# Editing a nanobody against a Mesonia response regulatory domain

The target was a response regulatory domain-containing protein from Mesonia, possibly just one domain of it, and the binder was a nanobody. Nothing was measured in a lab: all structures and binding effects here are computational predictions.

Target: MENKIKIFLVDDQQIANFIMKKVISTLAIDCEVIAFDKPKEALSALSENKPHLIFLDLNMPLINGWQFLEYMQDDQETKVVILTSSIDPVDEKKSKEFPQVIHYETKPPSKEKIKAIISREIK

Starting nanobody: QVQLVESGGGLVQAGGSLRLSCAASGSDSHIIIKGWYRQAPGKQRELVAAIDSDELDDYADSVKGRFTLSRDNAKNTVYLQMNSLKPEDTAVYYCNVIARRRYWGQGTQVTVSS

This is the structural model for those sequences.
Amino acid sequence: MENKIKIFLVDDQQIANFIMKKVISTLAIDCEVIAFDKPKEALSALSENKPHLIFLDLNMPLINGWQFLEYMQDDQETKVVILTSSIDPVDEKKSKEFPQVIHYETKPPSKEKIKAIISREIK
Amino acid sequence: QVQLVESGGGLVQAGGSLRLSCAASGSDSHIIIKGWYRQAPGKQRELVAAIDSDELDDYADSVKGRFTLSRDNAKNTVYLQMNSLKPEDTAVYYCNVIARRRYWGQGTQVTVSS
């Protein structure tokens, strides 16, 4: 099943990952979703799993989303969608410094937007 | 800032029902996810059920088919209807709300006797 999109959800808030898994399941897209509430575990899993797409929260304890992006910089093929509660335009501007980041979205992203993002990566 | 007031816990016989309530009040109007966790004695806190602002809900496998979330947006309240209760459901139940910040209630005890 090498055609499946593999997606990481990285958010320290277990409930956010729980709902996002459900949202993705309703899209009728054949994809594998792995949720991490500890960003260190997601980083350790990158080389083995080689996800196509990461939905990444910025505000996490210990390793925040910016540090996560720095730690994954050797992975040039995985694309990142930032999901954040922040409305601070400084954060969106900073996200453009990371070429892996393909989208910056405010929580909650619409179901239509999530579908569009994932569908683009299937092709 | 949001304050959460939990209610509806108590003692019930196995096979019985309870309805938990979590009323949210305060100034953080950007509430996006509401849910319930529980913690049984000697166990880690576990997610039970969650519902988002679009009313998409999901449940832990251990409670699927028995527990139902609903909400009253006018009262900023989420409910957990717990049916067919088992002794294994005995725990402190915590409301959790995600907005710009994360908010927790103080917990309400549910005890299911055989």
């Amino acid at each position: 099943m090498e055609n499946k999109i593999k997606i990481f959800l990285v958010d320290d808030q277990q409930i956010a990952n729980f709902i996002m898994k459900k949202v993705i399941s309703t899209l009728a897209i054949d994809c594998e979703v792995i949720a991490f509430d500890k960003p260190k575990e997601a980083l350790s899993a990158l080389s083995e799993n080689k996800p196509h797409l990461i939905f990444l929260d910025l505000n996490m304890p210990l390793i925040n989303g910016w540090q996560f992006l720095e730690y994954m910089q050797d992975d040039q093929e995985t694309k990142v969608v930032i999901l954040t509660s922040s409305i601070d335009p400084v954060d969106e501007k900073k996200s453009k410094e990371f070429p892996q980041v393909i989208h910056y979205e405010t929580k909650p992203p619409s179901k239509e937007k999530i579908k569009a993002i994932i569908s683009r990566e299937i092709k | 800032q949001v304050q959460l007031v939990e209610s509806g816990g108590g003692l019930v016989q196995a096979g019985g029902s309870l309805r938990l309530s979590c009323a949210a009040s305060g100034s953080d109007s950007h509430i996006i996810i509401k849910g319930w966790y529980r913690q049984a004695p000697g166990k880690q806190r576990e997610l039970v059920a969650a519902i988002d602002s679009d009313e998409l809900d999901d449940y832990a496998d251990s409670v699927k088919g028995r527990f139902t979330l609903s909400r009253d947006n006018a009262k900023n309240t989420v409910y957990l209807q717990m049916n067919s209760l088992k002794p294994e459901d005995t725990a402190v139940y915590y409301c959790n709300v995600i907005a710009r910040r994360r908010y927790w209630g103080q917990g309400t005890q549910v005890t299911v006797s055989s």

Residues are numbered sequentially along each chain, without antibody numbering.

The nanobody sat against a helical stretch of the target. Its I33, Y37, L47, A50 and I98 gathered around target I15, with Y37 also hydrogen bonding to that residue's backbone. Its CDR2 loop lay along target F18, I19, K22, V23 and T26. At the edges, binder I32 met target K107 and P108, and binder R102 reached target D12 and Q13.

Each mutant was built on and compared with the best design so far, called the template.

## 1. D to T at position 57

D to T at position 57 was predicted to leave the binder far behind the template. This CDR2 aspartate had only grazed target K22, and the mutant could not be placed reliably. So little contact hardly explains the loss, though the negative charge may have mattered.

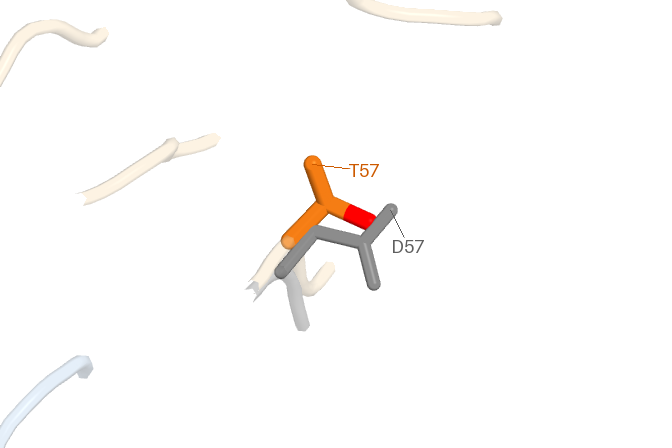
D to T at position 57, old side chain gray and new orange, with no target residue (blue in these close-ups) near enough to draw. Here and below, any dashes link polar atoms that lie close in one sampled model; the text follows the consensus of the predictions, so the two can differ.

## 2. Y to G at position 59

Following Y to G at position 59, predicted binding was far worse. The CDR2 tyrosine had just brushed target F18, and the glycine mutant found no dependable pose. Trading a ring for a flexible backbone may have loosened the nanobody's own structure.

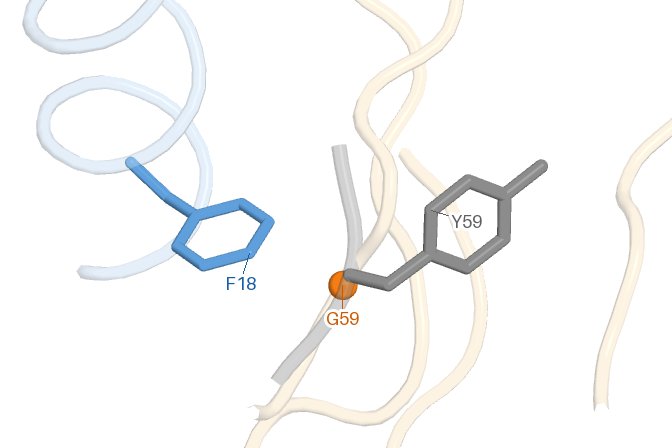
Y to G at position 59, laid onto the template's pose, with target F18.

## 3. I to R at position 98

When I to R at position 98 went into the binder, predicted affinity fell sharply. This CDR3 isoleucine had rested against target I15, while the mutant's placement was uncertain. A long, charged side chain was probably a poor partner for that nonpolar surface.

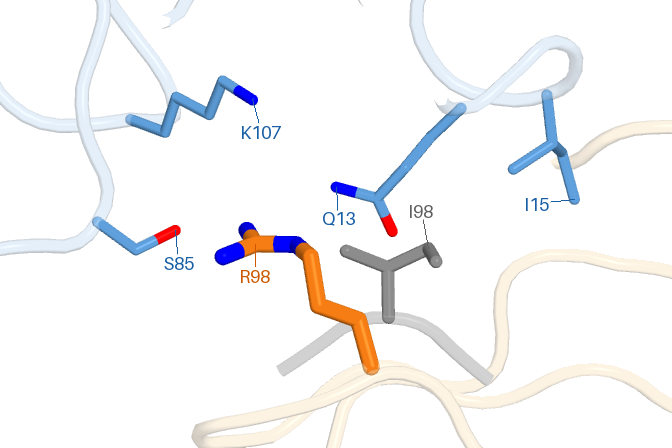
I to R at position 98, laid onto the template's pose, with target Q13, I15, S85 and K107.

## 4. D to Y at position 58

Applied to this binder, D to Y at position 58 was predicted to be highly detrimental. The CDR2 aspartate had lain against target F18 and K22, and no trustworthy pose emerged with tyrosine. Although no salt bridge had been seen, the acid may have complemented the lysine's positive charge.

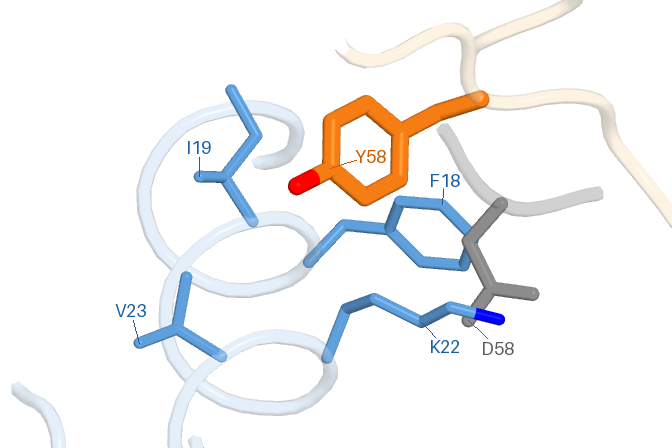
D to Y at position 58, with target F18, I19, K22 and V23.

## 5. I to F at position 98

In the mutant with I to F at position 98, the predicted interaction was greatly weakened. Phenylalanine kept the site beside target I15 hydrophobic, yet the complex could not be modelled convincingly. A broad, rigid ring perhaps fitted badly where the isoleucine had sat.

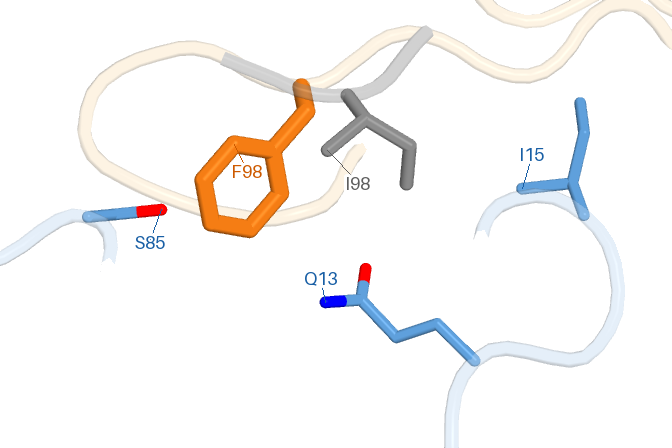
I to F at position 98, laid onto the template's pose, with target Q13, I15 and S85.

## 6. L to V at position 56

L to V at position 56 put the binder well below the template in the predictions. The CDR2 leucine had spanned target K22, V23 and T26, and the mutant had no clear placement. Valine, shorter and branched nearer the backbone, may have lacked the reach.

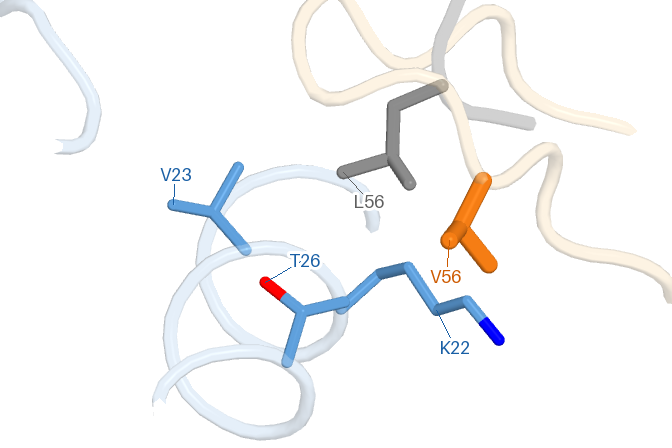
L to V at position 56, laid onto the template's pose, with target K22, V23 and T26.

## 7. I to V at position 33

After I to V at position 33, the target was predicted to be bound about as well as before. This CDR1 residue lost target A16 but kept I15 and I19, which were apparently enough. Elsewhere, binder R100 gained contact with target I87, and binder R102 hydrogen bonded to the backbone of target N59. The edit was not kept.

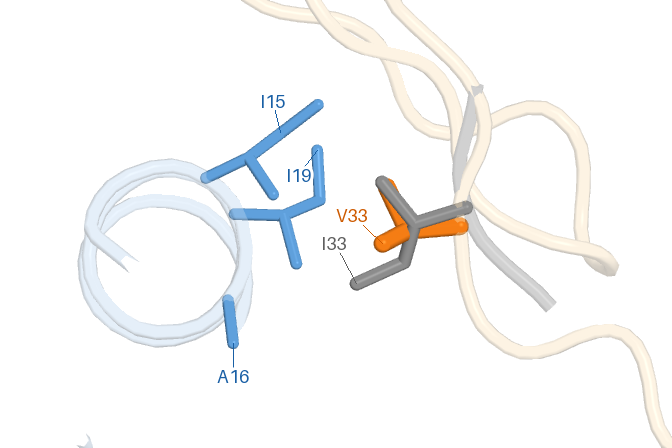
I to V at position 33, with target I15, A16 and I19.

## 8. I to N at position 33

With I to N at position 33 in the binder, predicted affinity fell. Isoleucine had covered target I15, A16 and I19, whereas the mutant's pose was unresolved. Those nonpolar side chains offer an amide no hydrogen bonds, which likely made asparagine costly to bury.

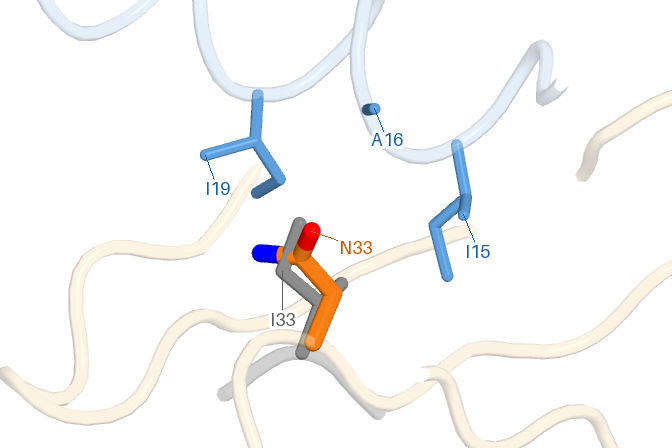
I to N at position 33, with target I15, A16 and I19.

## 9. D to L at position 58

D to L at position 58 was predicted to harm binding. Leucine might seem a natural neighbor for target F18, but no reliable pose was found. Like tyrosine, it removed the negative charge near target K22, a plausible shared cause. The starting design remained the template.

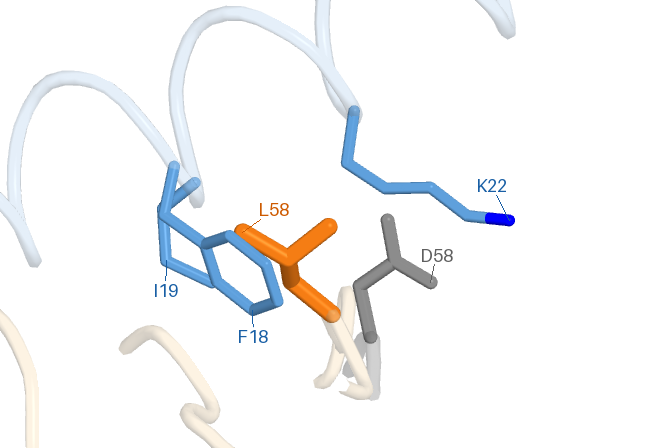
D to L at position 58, laid onto the template's pose, with target F18, I19 and K22.

## 10. R to Q at position 102

In the mutant carrying R to Q at position 102, the predicted interaction was strengthened. The CDR3 arginine had formed a salt bridge with target D12 and a hydrogen bond with Q13, while glutamine simply leaned against Q13. The contacts don't explain the gain, though exposed salt bridges often contribute little because water competes for both partners. This mutant became the template.

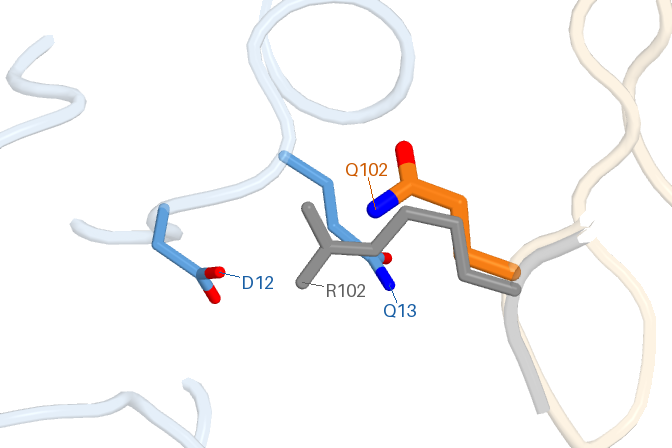
R to Q at position 102, with target D12 and Q13.

## 11. I to S at position 32

I to S at position 32 left the binder roughly level with the template in the predictions. The CDR1 isoleucine had touched target K107 and P108, and serine kept only P108. A large hydrophobic side chain seemed unnecessary at this edge. The template kept its isoleucine.

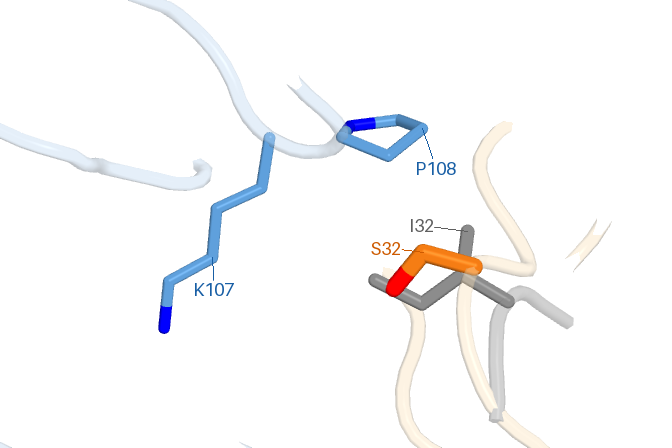
I to S at position 32, with target K107 and P108.

## 12. I to L at position 98

Following I to L at position 98, predicted binding was better. Leucine held the contact with target I15 and added Q13 and A16. It has isoleucine's size but branches farther out, which may have improved the fit without arginine's charge or phenylalanine's bulk. The edit joined Q102 in the template.

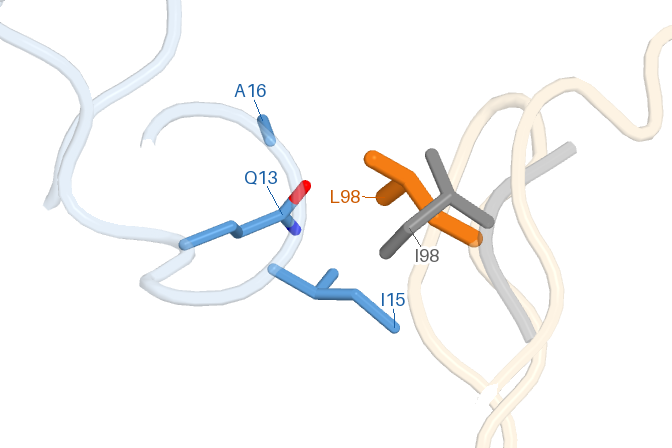
I to L at position 98, with target Q13, I15 and A16.

## 13. I to E at position 33

Putting I to E at position 33 into the binder made predicted affinity drop steeply. Glutamate still touched target I15 and I19 but lost A16, and binder Y37 no longer nestled against target I15. Valine had been tolerated with the same partners, so the likely problem was burying a charge.

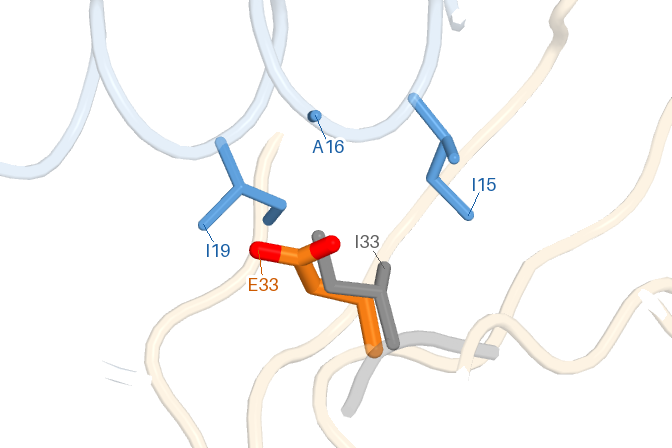
I to E at position 33, with target I15, A16 and I19.

## 14. I to W at position 51

I to W at position 51 was predicted to be very damaging to binding. This CDR2 isoleucine had only skimmed target I19, and the mutant had no credible pose. The position usually points into a nanobody's core, so tryptophan may have distorted the loop.

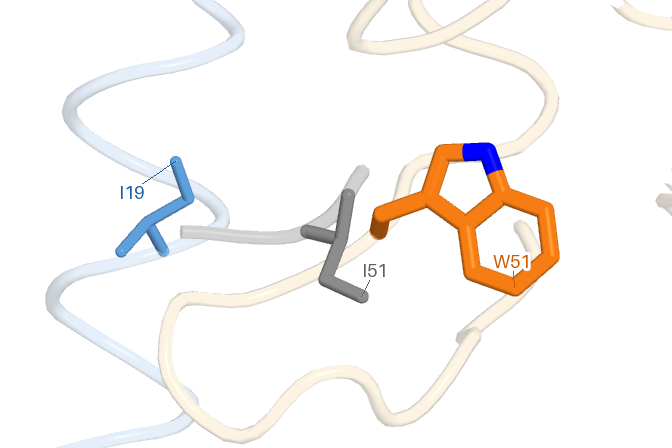
I to W at position 51, with target I19.

## 15. Q to M at position 102

In the mutant with Q to M at position 102, the predicted interaction was weakened. In the current template, glutamine only lightly touched target Q13 and I15, and methionine pressed more closely on both. The added contact doesn't account for the loss, but this edge may prefer a neutral polar group.

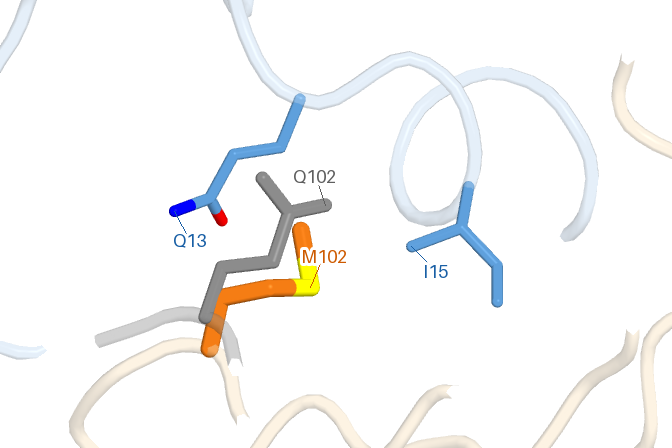
Q to M at position 102, with target Q13 and I15.

## 16. D to K at position 58

D to K at position 58 was predicted to underperform the template by a wide margin. The binder adopted a different pose, with the lysine against target I15 and F18 and away from K22. Repulsion between the lysines would fit, since every replacement of this aspartate had fared worse.

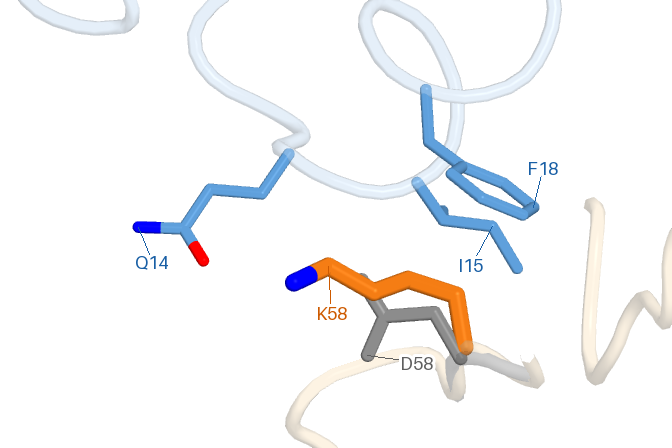
D to K at position 58, with the old binder laid onto the new pose, and target Q14, I15 and F18.

## 17. A to M at position 50

After A to M at position 50, the target was expected to be bound far less well. The CDR2 alanine had been tucked against target I15, F18 and I19, and the mutant could not be positioned with confidence. There was probably no room for a longer side chain.

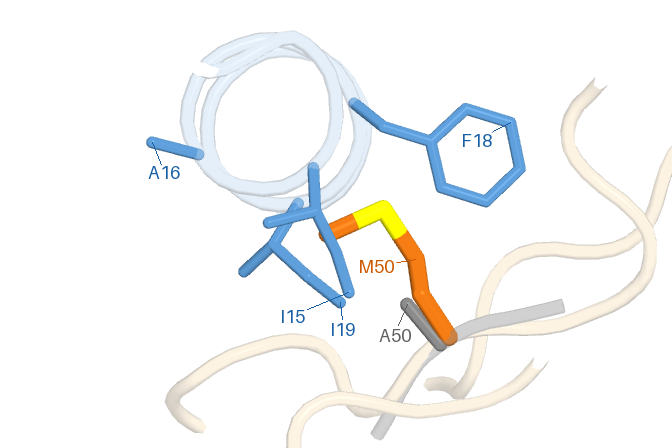
A to M at position 50, laid onto the template's pose, with target I15, A16, F18 and I19.

## 18. K to M at position 34

When K to M at position 34 was introduced, predicted affinity rose. Both versions of this CDR1 residue made only glancing contact with target I15, but binder N96 now settled against it. The benefit may have been indirect: this position normally faces a nanobody's core, which suits methionine better than a charged lysine. The edit was kept.

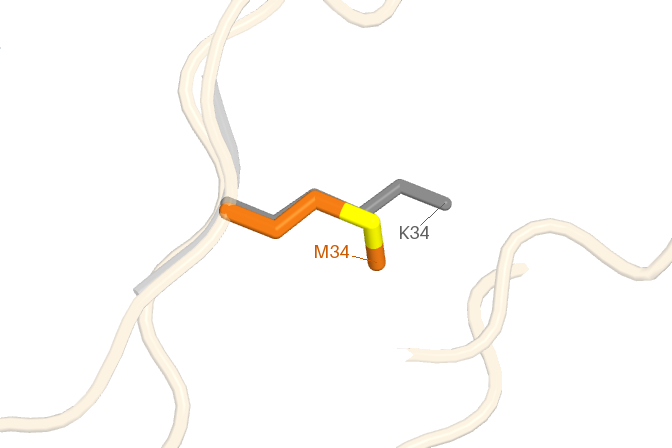
K to M at position 34, with no target residue near enough to draw.

## The best design

The best design combined R to Q at position 102, I to L at position 98 and K to M at position 34. It was predicted to bind far better than the start, with a confidently modelled interface.

Final nanobody: QVQLVESGGGLVQAGGSLRLSCAASGSDSHIIIMGWYRQAPGKQRELVAAIDSDELDDYADSVKGRFTLSRDNAKNTVYLQMNSLKPEDTAVYYCNVLARRQYWGQGTQVTVSS

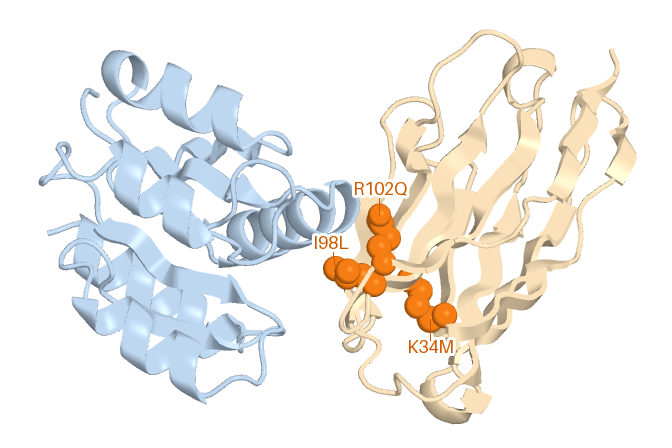
The final complex, target pale blue and binder pale orange, with side chains that differ from the start as orange spheres.

Binder D52 and D54 now formed salt bridges with target K111. Binder H30 hydrogen bonded to the backbone of target K107, and the backbone of binder R100 to target S85. None of these bonds could be credited to a single edit.

## What this target wants

The predictions favored a close, largely nonpolar fit around target I15, F18 and I19. On the binder, that meant isoleucine or valine at 33, a small alanine at 50 and leucine at 98. Binder Y37 and L47 also lined this patch but were never varied.

Toward target K22, they favored the binder's leucine at 56 and aspartates at 57 and 58. Neutral, polar glutamine did best at binder position 102, as did methionine at 34, while 32 tolerated serine.

The edits to avoid, by these predictions, were polar or charged residues at binder position 33, arginine or phenylalanine at 98, extra bulk at 50 or 51, a shorter side chain at 56, glycine at 59, and loss of the acid at 57 or 58.